# Tuning an antibody Fv against a HigA antidote protein

The target is a HigA-family addiction module antidote protein from Pseudomonadota.

Target sequence: MTAAAHHPGGVLAQRLEAVGVSPTELARQLGVPANRVTQIINGKRGVTGDSALRFAHWFGDAPEFWMNLQSRYDLELAEAESGRAIRSLPTGPAVRGHKPNRHVKST

Starting Fv, numbered sequentially along each chain: VH: QVQLVQSGAEVKKPGASVKVSCKAFGYTFNTLIIHWVRQAPGQGLEWVGWILANNGVTRYAQKFQGRVTMTRDTSISTAYMELSRLRSDDTAVYYCARRDLSGSPSLDSWGQGTMVTVSS VL: DIQMTQSPSSVSASVGDRVTIACQASQYIGTSLNWYQQRPGKAPQLLIYKASNLQSGVPSRFSGSGSGTDFTLTINSLQPEDFATYYCQQLRKGILTFGGGTKLEIK

Modelled complex:
Amino acid sequence: MTAAAHHPGGVLAQRLEAVGVSPTELARQLGVPANRVTQIINGKRGVTGDSALRFAHWFGDAPEFWMNLQSRYDLELAEAESGRAIRSLPTGPAVRGHKPNRHVKST
Amino acid sequence: QVQLVQSGAEVKKPGASVKVSCKAFGYTFNTLIIHWVRQAPGQGLEWVGWILANNGVTRYAQKFQGRVTMTRDTSISTAYMELSRLRSDDTAVYYCARRDLSGSPSLDSWGQGTMVTVSS
Amino acid sequence: DIQMTQSPSSVSASVGDRVTIACQASQYIGTSLNWYQQRPGKAPQLLIYKASNLQSGVPSRFSGSGSGTDFTLTINSLQPEDFATYYCQQLRKGILTFGGGTKLEIK
């Protein structure tokens, strides 16, 4: 149950606390409904590309900062929930360079 | 290799204004909050305010509200603090210090300080 | 506004001693407390952030503890370079408050 601890909303909450701006006021300045910001902060909503662009514009980040937080969270969540089972699955055959001429099946 | 470099010492008469600069080297300036902290001779640290480098949003300590203006120029990675209607008790070393929004919630790098002396 | 009360205001100690400095907030601040060292004639330097985390490059003889309203900086095995003034600092909702400082002097 560790994946939720790294939700991008935690970073958003920290940043708003740093500047003393409420989630409602940020939503007003960004032109989005207040619950969009509060749900992200509470870990109930992910950061989309649209949200990433708006947050990055306001704080001065690259939009990739916010998208990378979300991607890392998604992977951490999937790892916590399914990682052991996934690692038990077979791996594919090795691929030399990009694409070998063709796998010739040996039967 | 991260540095905040401040402008040189100033001597002012009561009633004048002073503007201190703080240039950031080795940083992504736009994610910084630049704080200004002063220290009168033999006294403790006193927070003056901060400015968010990206958009220029400011917050001032109530004691300085109405006398301090903080600005920045993002093209040269420089923050400024201007204090007006100076009094002798404004004599202090004025520090800039950074908080990186991408980092820990602390003032982890400080300028060298700028001595401002207010005397008749 | 949150008031920070630091004690003692000064302490005399010998090299090798263990020194403890207290900081008390007038309101709950969680772990949002930092410690700074200021040597004479120098700018302050960050020692500890978020109550207990050592800043990079700070010797392990420094430690911080506490949460809520009561915090402690401890210096184990005091060294000559540790004779300085120490400040606690809170940052909540975009406002900073420093403690009054503790001057640590050689006995």

Every structure here, and every verdict on whether binding rises, falls or holds, is computed rather than measured.

## Design 1: heavy N30H and light G94S

Do heavy N30H in CDR-H1 and light G94S in CDR-L3, made together, damage binding to the target?

Result: They do; predicted binding suffers. Neither this design nor the starting Fv can be placed reliably on the target, so contacts offer no explanation, and the blame cannot be divided between the edits. The starting Fv remains the reference, the best design so far, on which the next is built.

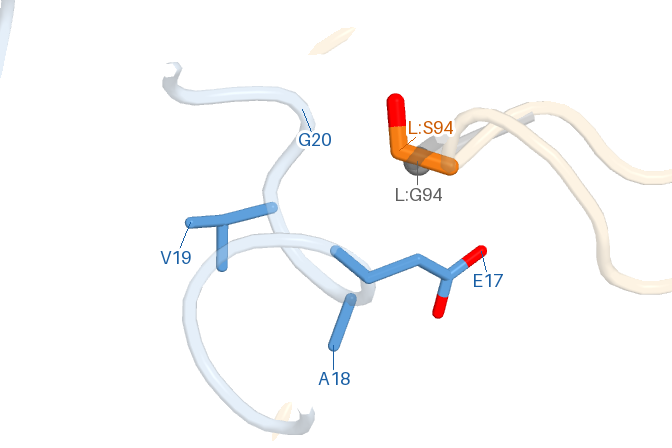
Light G94S near target E17, A18, V19 and G20, with the old side chain in gray, the new one in orange and target residues in blue. Here and below, any dashes link polar atoms that lie close in one sampled model; a bond that most other predictions lack is treated as absent in the text.

## Design 2: heavy I33L

Does the variant with heavy I33L, in CDR-H1, outperform the reference at binding?

Result: Yes, it is predicted to outperform. The Fv now takes up a well-defined position, with heavy L33 against target A18 and V19, two nonpolar helix residues. Leucine is the same size as isoleucine but branches farther from the backbone, so the gain probably comes from shape. This design becomes the reference.

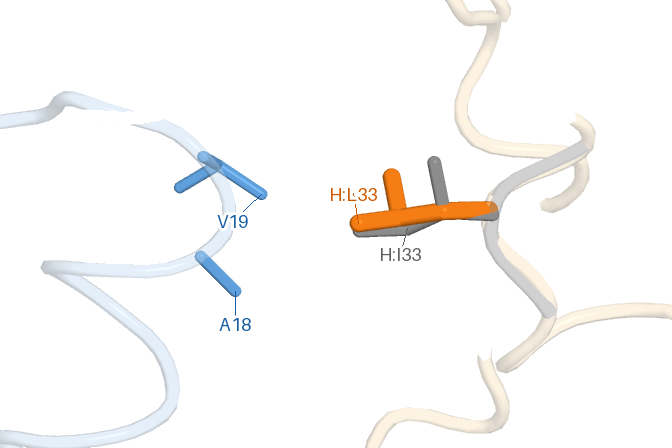
Heavy I33L beside target A18 and V19.

## Design 3: heavy T31Y

Would you expect heavy T31Y, in CDR-H1, to loosen the Fv's hold on the target?

Result: Yes, the modelled hold loosens greatly. Heavy T31 rests against the target loop at G60 and D61, whereas the tyrosine variant has no dependable binding arrangement. A small side chain can lie close to such a turn, where an aromatic ring may not fit. Heavy T31 stays.

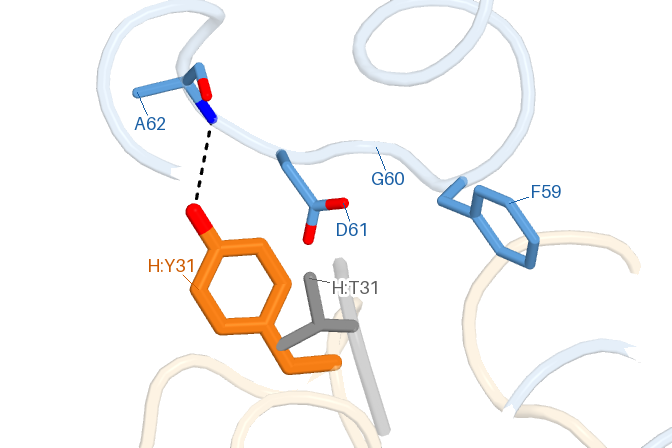
Heavy T31Y with target F59, G60, D61 and A62.

## Design 4: heavy L101I

Can you tell how binding shifts, if at all, with heavy L101I in CDR-H3?

Result: Predicted binding shifts downward. Both side chains touch target R15 and F59, but only with leucine does the backbone hydrogen-bond to target R15. Heavy T31 also loses contact with target D61. Branching next to the backbone may nudge the loop out of hydrogen-bonding position. The reference keeps heavy L101.

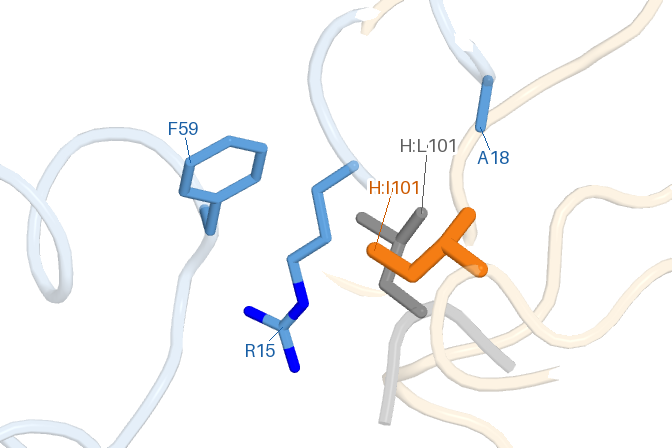
Heavy L101I with target R15, A18 and F59.

## Design 5: heavy L33Y

Does heavy L33Y, in CDR-H1, make this Fv a weaker binder?

Result: Yes, it is predicted to be far weaker. The fit of leucine against target A18 and V19 gives way to an uncertain placement of the whole Fv. Tyrosine is probably too bulky, or too polar at its tip, for this patch. Since isoleucine also does worse, both size and shape seem to matter. Heavy L33 is retained.

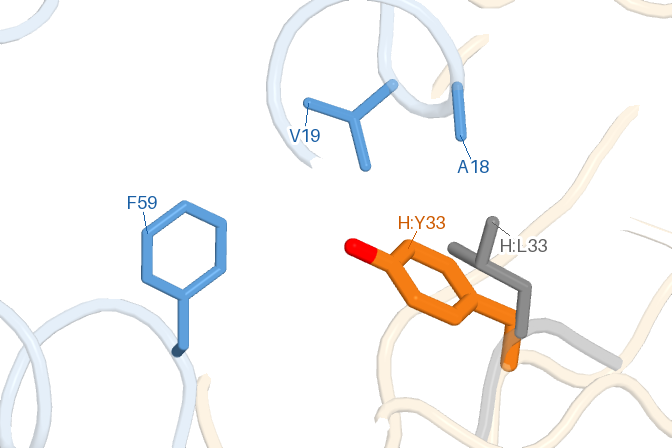
Heavy L33Y near target A18, V19 and F59.

## Design 6: heavy L52I

Claim: the variant with heavy L52I, in CDR-H2, binds better than the reference. Agree or disagree?

Result: Disagree; its computed binding is much worse. Heavy L52 only grazes target W58 and F59, yet with isoleucine no convincing complex emerges. Such faint contacts do not explain so large a loss, though the changed branching might disturb the loop. The edit is dropped.

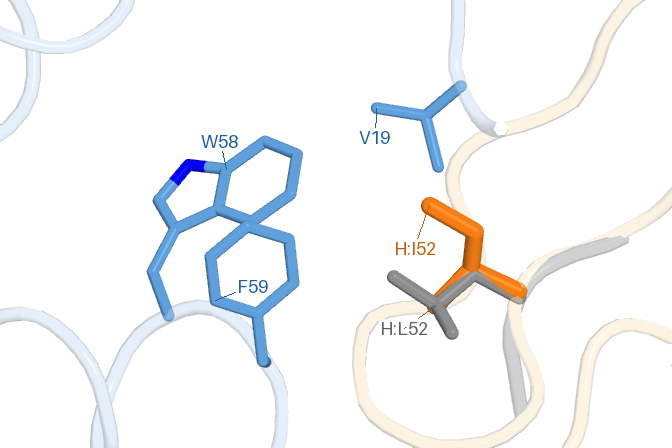
Heavy L52I, overlaid on the earlier design's pose, with target V19, W58 and F59.

## Design 7: heavy L52Y

What is your assessment of heavy L52Y, at the same position: does it damage binding?

Result: It does; modelled binding suffers. Tyrosine brushes target F59 but loses leucine's light touch on target W58. Heavy L33 also parts from target V19, and heavy N54 loses both its contact with target F59 and its hydrogen bond to the backbone of target H57. The larger ring appears to unsettle its neighbours without adding useful packing. Heavy L52 stays.

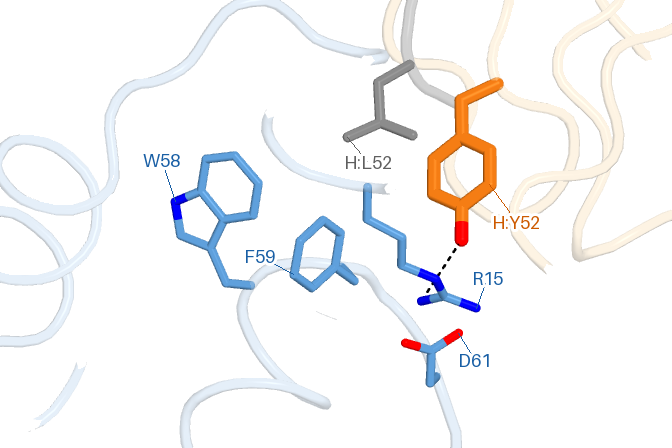
Heavy L52Y with target R15, W58, F59 and D61.

## Design 8: heavy N55D

With heavy N55D in CDR-H2, does the Fv outperform the reference?

Result: No, it is predicted to underperform by a wide margin. Heavy N55 hydrogen-bonds to the backbone of target W58, while the aspartate variant cannot be positioned with confidence. Asparagine can donate a hydrogen bond to a backbone carbonyl and negatively charged aspartate cannot, which plausibly accounts for the loss. The reference is unchanged.

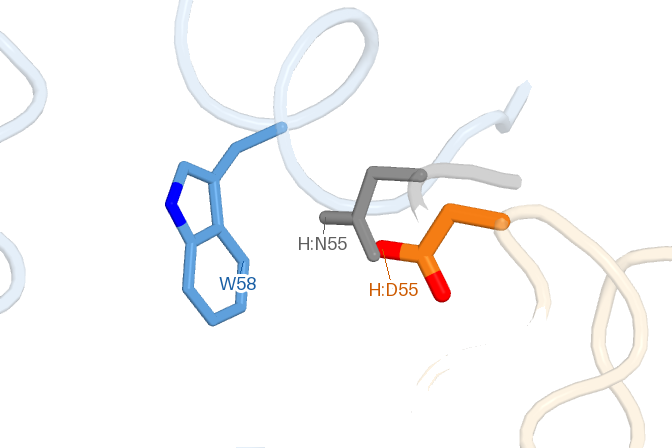
Heavy N55D beside target W58.

## Design 9: light G94L

Would you expect light G94L, in CDR-L3, to loosen the hold on the target?

Result: Yes, the predicted hold is far looser. Light G94 forms a backbone-to-backbone hydrogen bond with target E17; with leucine, the binding arrangement becomes unclear. That close approach may depend on glycine's lack of a side chain, or on the backbone angles it allows. Light G94 is kept.

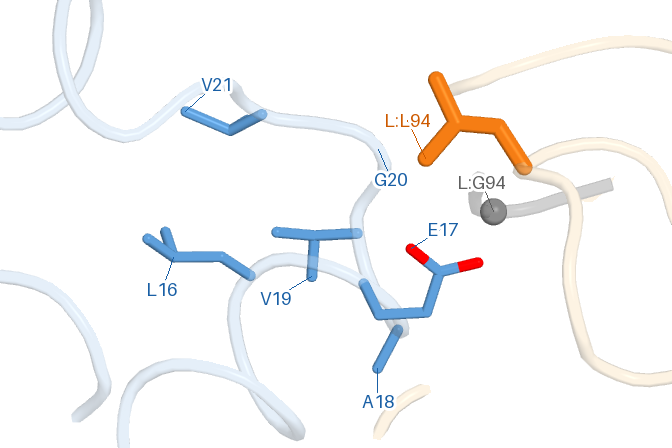
Light G94L, overlaid on the earlier design's pose, with target residues L16 through V21.

## Design 10: heavy R99L

How does binding shift, if at all, with heavy R99L in CDR-H3?

Result: Computed binding shifts upward. Both residues lie against target A18, so the changes in contact come elsewhere. The heavy G103 backbone gains a hydrogen bond to target Q14, light L91 meets target A18, and light K93 forms a backbone-to-backbone hydrogen bond with target E17. In exchange, heavy T31 leaves target G60, and heavy N54 loses its bond to the backbone of target H57.

Replacing a long, charged side chain beside a nonpolar alanine may let CDR-H3 and the light chain settle closer to the helix. Heavy R99L joins heavy I33L in the reference.

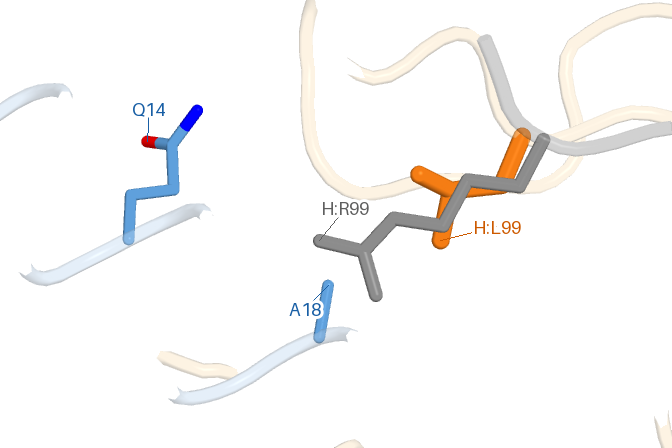
Heavy R99L with target Q14 and A18.

## Design 11: heavy S102H and P105F

Do heavy S102H and P105F, both in CDR-H3, make the Fv a weaker binder?

Result: No, it is predicted to be a stronger one. Heavy H102 keeps serine's contact with target F65 but gives up its hydrogen bond to target R15. Heavy F105 covers target Q14 and R15, where proline reaches only the former. Light K50 gains a hydrogen bond to target Q14, while heavy T31 loses target D61 and heavy L33 loses target A18 and V19.

The phenyl ring may benefit from lying along the carbon stems of glutamine and arginine, but neither edit is tested alone, so the credit belongs to the pair. Both enter the reference.

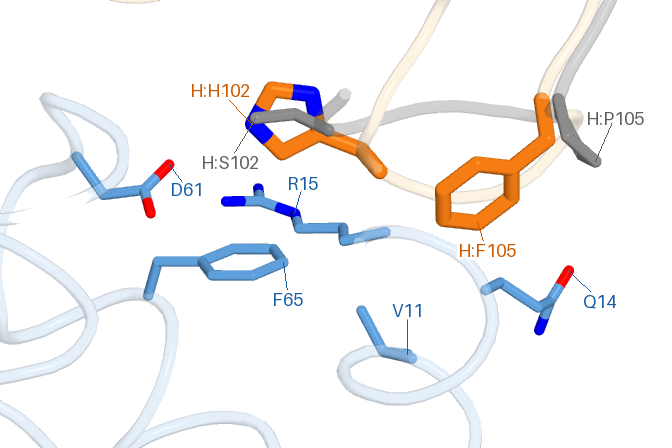
Heavy S102H and P105F with target V11, Q14, R15, D61 and F65.

## Design 12: heavy L99I

Claim: heavy L99I, in CDR-H3, gives a better binder than the reference. Do you agree?

Result: Disagree; it is expected to bind worse. In the current reference heavy L99 just skims target A18, and isoleucine makes no lasting target contact. So small a change in contact is a thin explanation; isoleucine may also fit less well at the base of the loop. Heavy L99 remains.

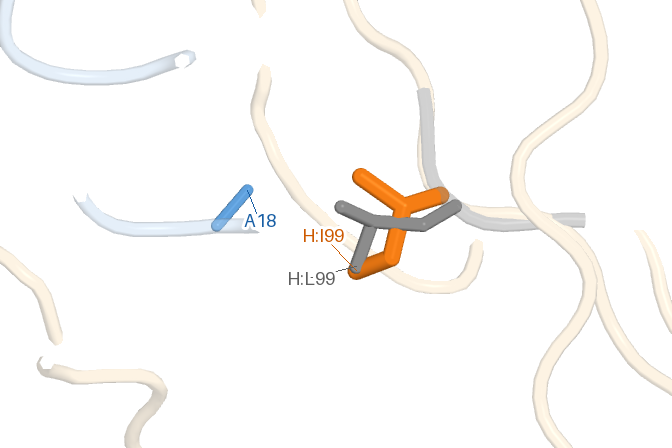
Heavy L99I near target A18.

## Design 13: heavy V57M

Would you judge that heavy V57M, in CDR-H2, damages binding?

Result: It doesn't; predicted binding improves. Valine has no consistent contact with the target, whereas methionine reaches target V19, V21 and W58. Heavy L52 now sits against target W58 as well. The longer, flexible side chain seems to span a gap to this hydrophobic cluster that valine cannot. Heavy V57M is carried into the reference.

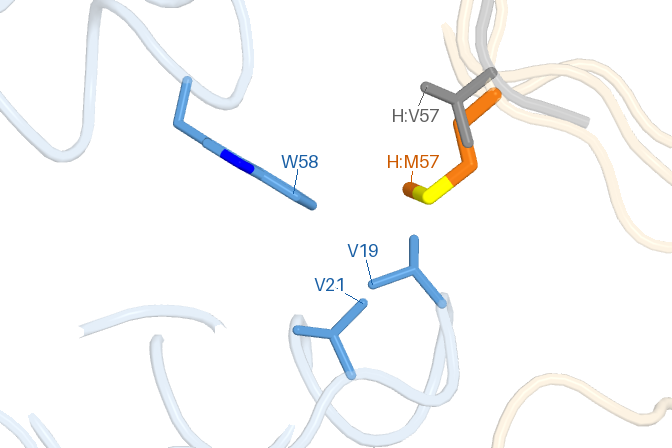
Heavy V57M with target V19, V21 and W58.

## Design 14: light G94K

Does the variant with light G94K, in CDR-L3, outperform the reference at binding?

Result: No, its modelled binding falls far short. Lysine preserves the backbone hydrogen bond with target E17 and adds contacts with target V19 and G20, but neighbouring light K93 loses its own backbone-to-backbone bond with target E17. Together with the leucine variant, this suggests that a large side chain here distorts the loop at a cost that extra contact cannot repay. The reference keeps glycine.

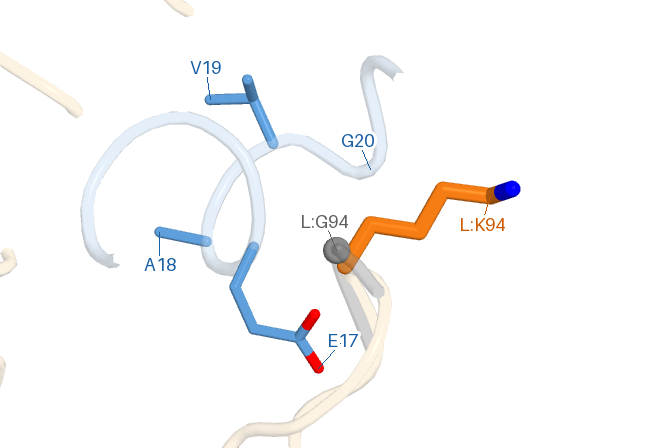
Light G94K with target E17, A18, V19 and G20.

## Design 15: heavy N54D

Should we expect heavy N54D, in CDR-H2, to loosen the Fv's hold?

Result: Yes, the computed hold loosens. In the current reference, heavy N54 hydrogen-bonds to the backbone of target H57 and W58 and lies against target F59 and G60. Aspartate keeps the packing but loses the hydrogen bonding. Carbonyl oxygens exposed at the end of this target helix probably suit an amide donor better than a negative charge. Heavy N54 stays.

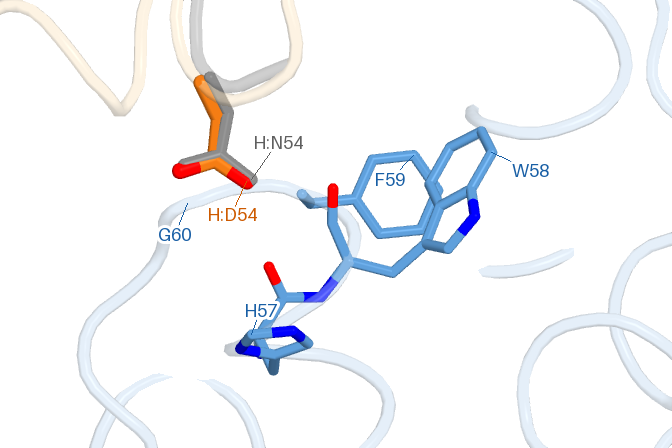
Heavy N54D with target H57, W58, F59 and G60.

## Design 16: heavy G103D and F105Q

Which way does binding shift, if at all, with heavy G103D and F105Q together in CDR-H3?

Result: Predicted binding shifts sharply downward. Heavy G103 lightly touches target Q14, while aspartate finds no steady partner. Glutamine trades the packing of heavy F105 against target Q14 and R15 for glancing contact with target Q14 and A18. Losing the ring, restricting the loop and adding a charge could all contribute, but their effects cannot be separated. Neither edit is kept.

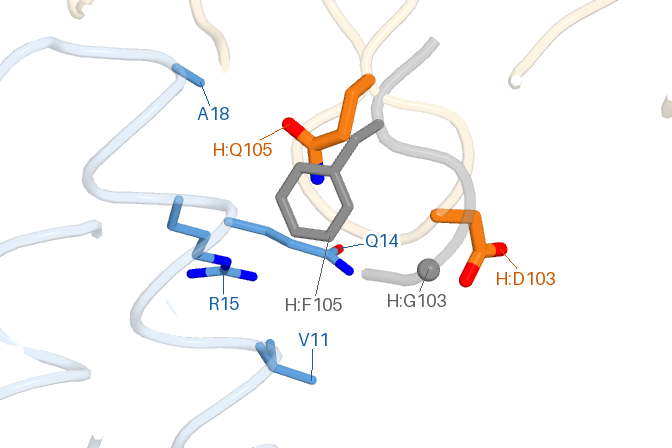
Heavy G103D and F105Q with target V11, Q14, R15 and A18.

## The best design and what the target favors

Design 13 is the best overall, carrying heavy I33L, V57M, R99L, S102H and P105F. It has a confidently modelled interface and is predicted to bind far better than the start.

Final Fv: VH: QVQLVQSGAEVKKPGASVKVSCKAFGYTFNTLLIHWVRQAPGQGLEWVGWILANNGMTRYAQKFQGRVTMTRDTSISTAYMELSRLRSDDTAVYYCARLDLHGSFSLDSWGQGTMVTVSS VL: DIQMTQSPSSVSASVGDRVTIACQASQYIGTSLNWYQQRPGKAPQLLIYKASNLQSGVPSRFSGSGSGTDFTLTINSLQPEDFATYYCQQLRKGILTFGGGTKLEIK

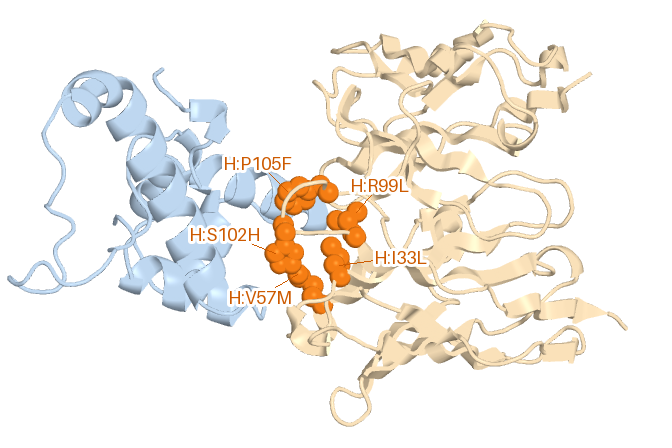
The whole final complex, with the target in pale blue, the Fv in pale orange and side chains that differ from the start as orange spheres.

Against the target's hydrophobic cluster of V19, V21 and W58, the predictions favor nonpolar side chains with enough reach, supplied by heavy W50, L52 and M57. Beside it, the backbone of target H57 and W58 appears to want a neutral hydrogen-bond donor, and asparagine is preferred to aspartate at both heavy 54 and 55.

Along the target helix bearing Q14 to A18, the predictions favor a mix of packing and hydrogen bonds. Heavy L101 offers both to target R15, and light L91 covers target A18. The ring-bearing pair of heavy H102 and F105 meets target F65, Q14 and R15, while light K50 bonds to target Q14. The backbones of light K93 and G94 hold target E17, an arrangement that seems best served by glycine at light 94.

The predictions disfavor tyrosine at heavy 31, 33 and 52, large side chains at light 94, and heavy D103 combined with Q105. They also prefer leucine to isoleucine at heavy 33, 52, 99 and 101, even where direct contact is slight, so a hydrophobic side chain here is best chosen for its shape as well as its size.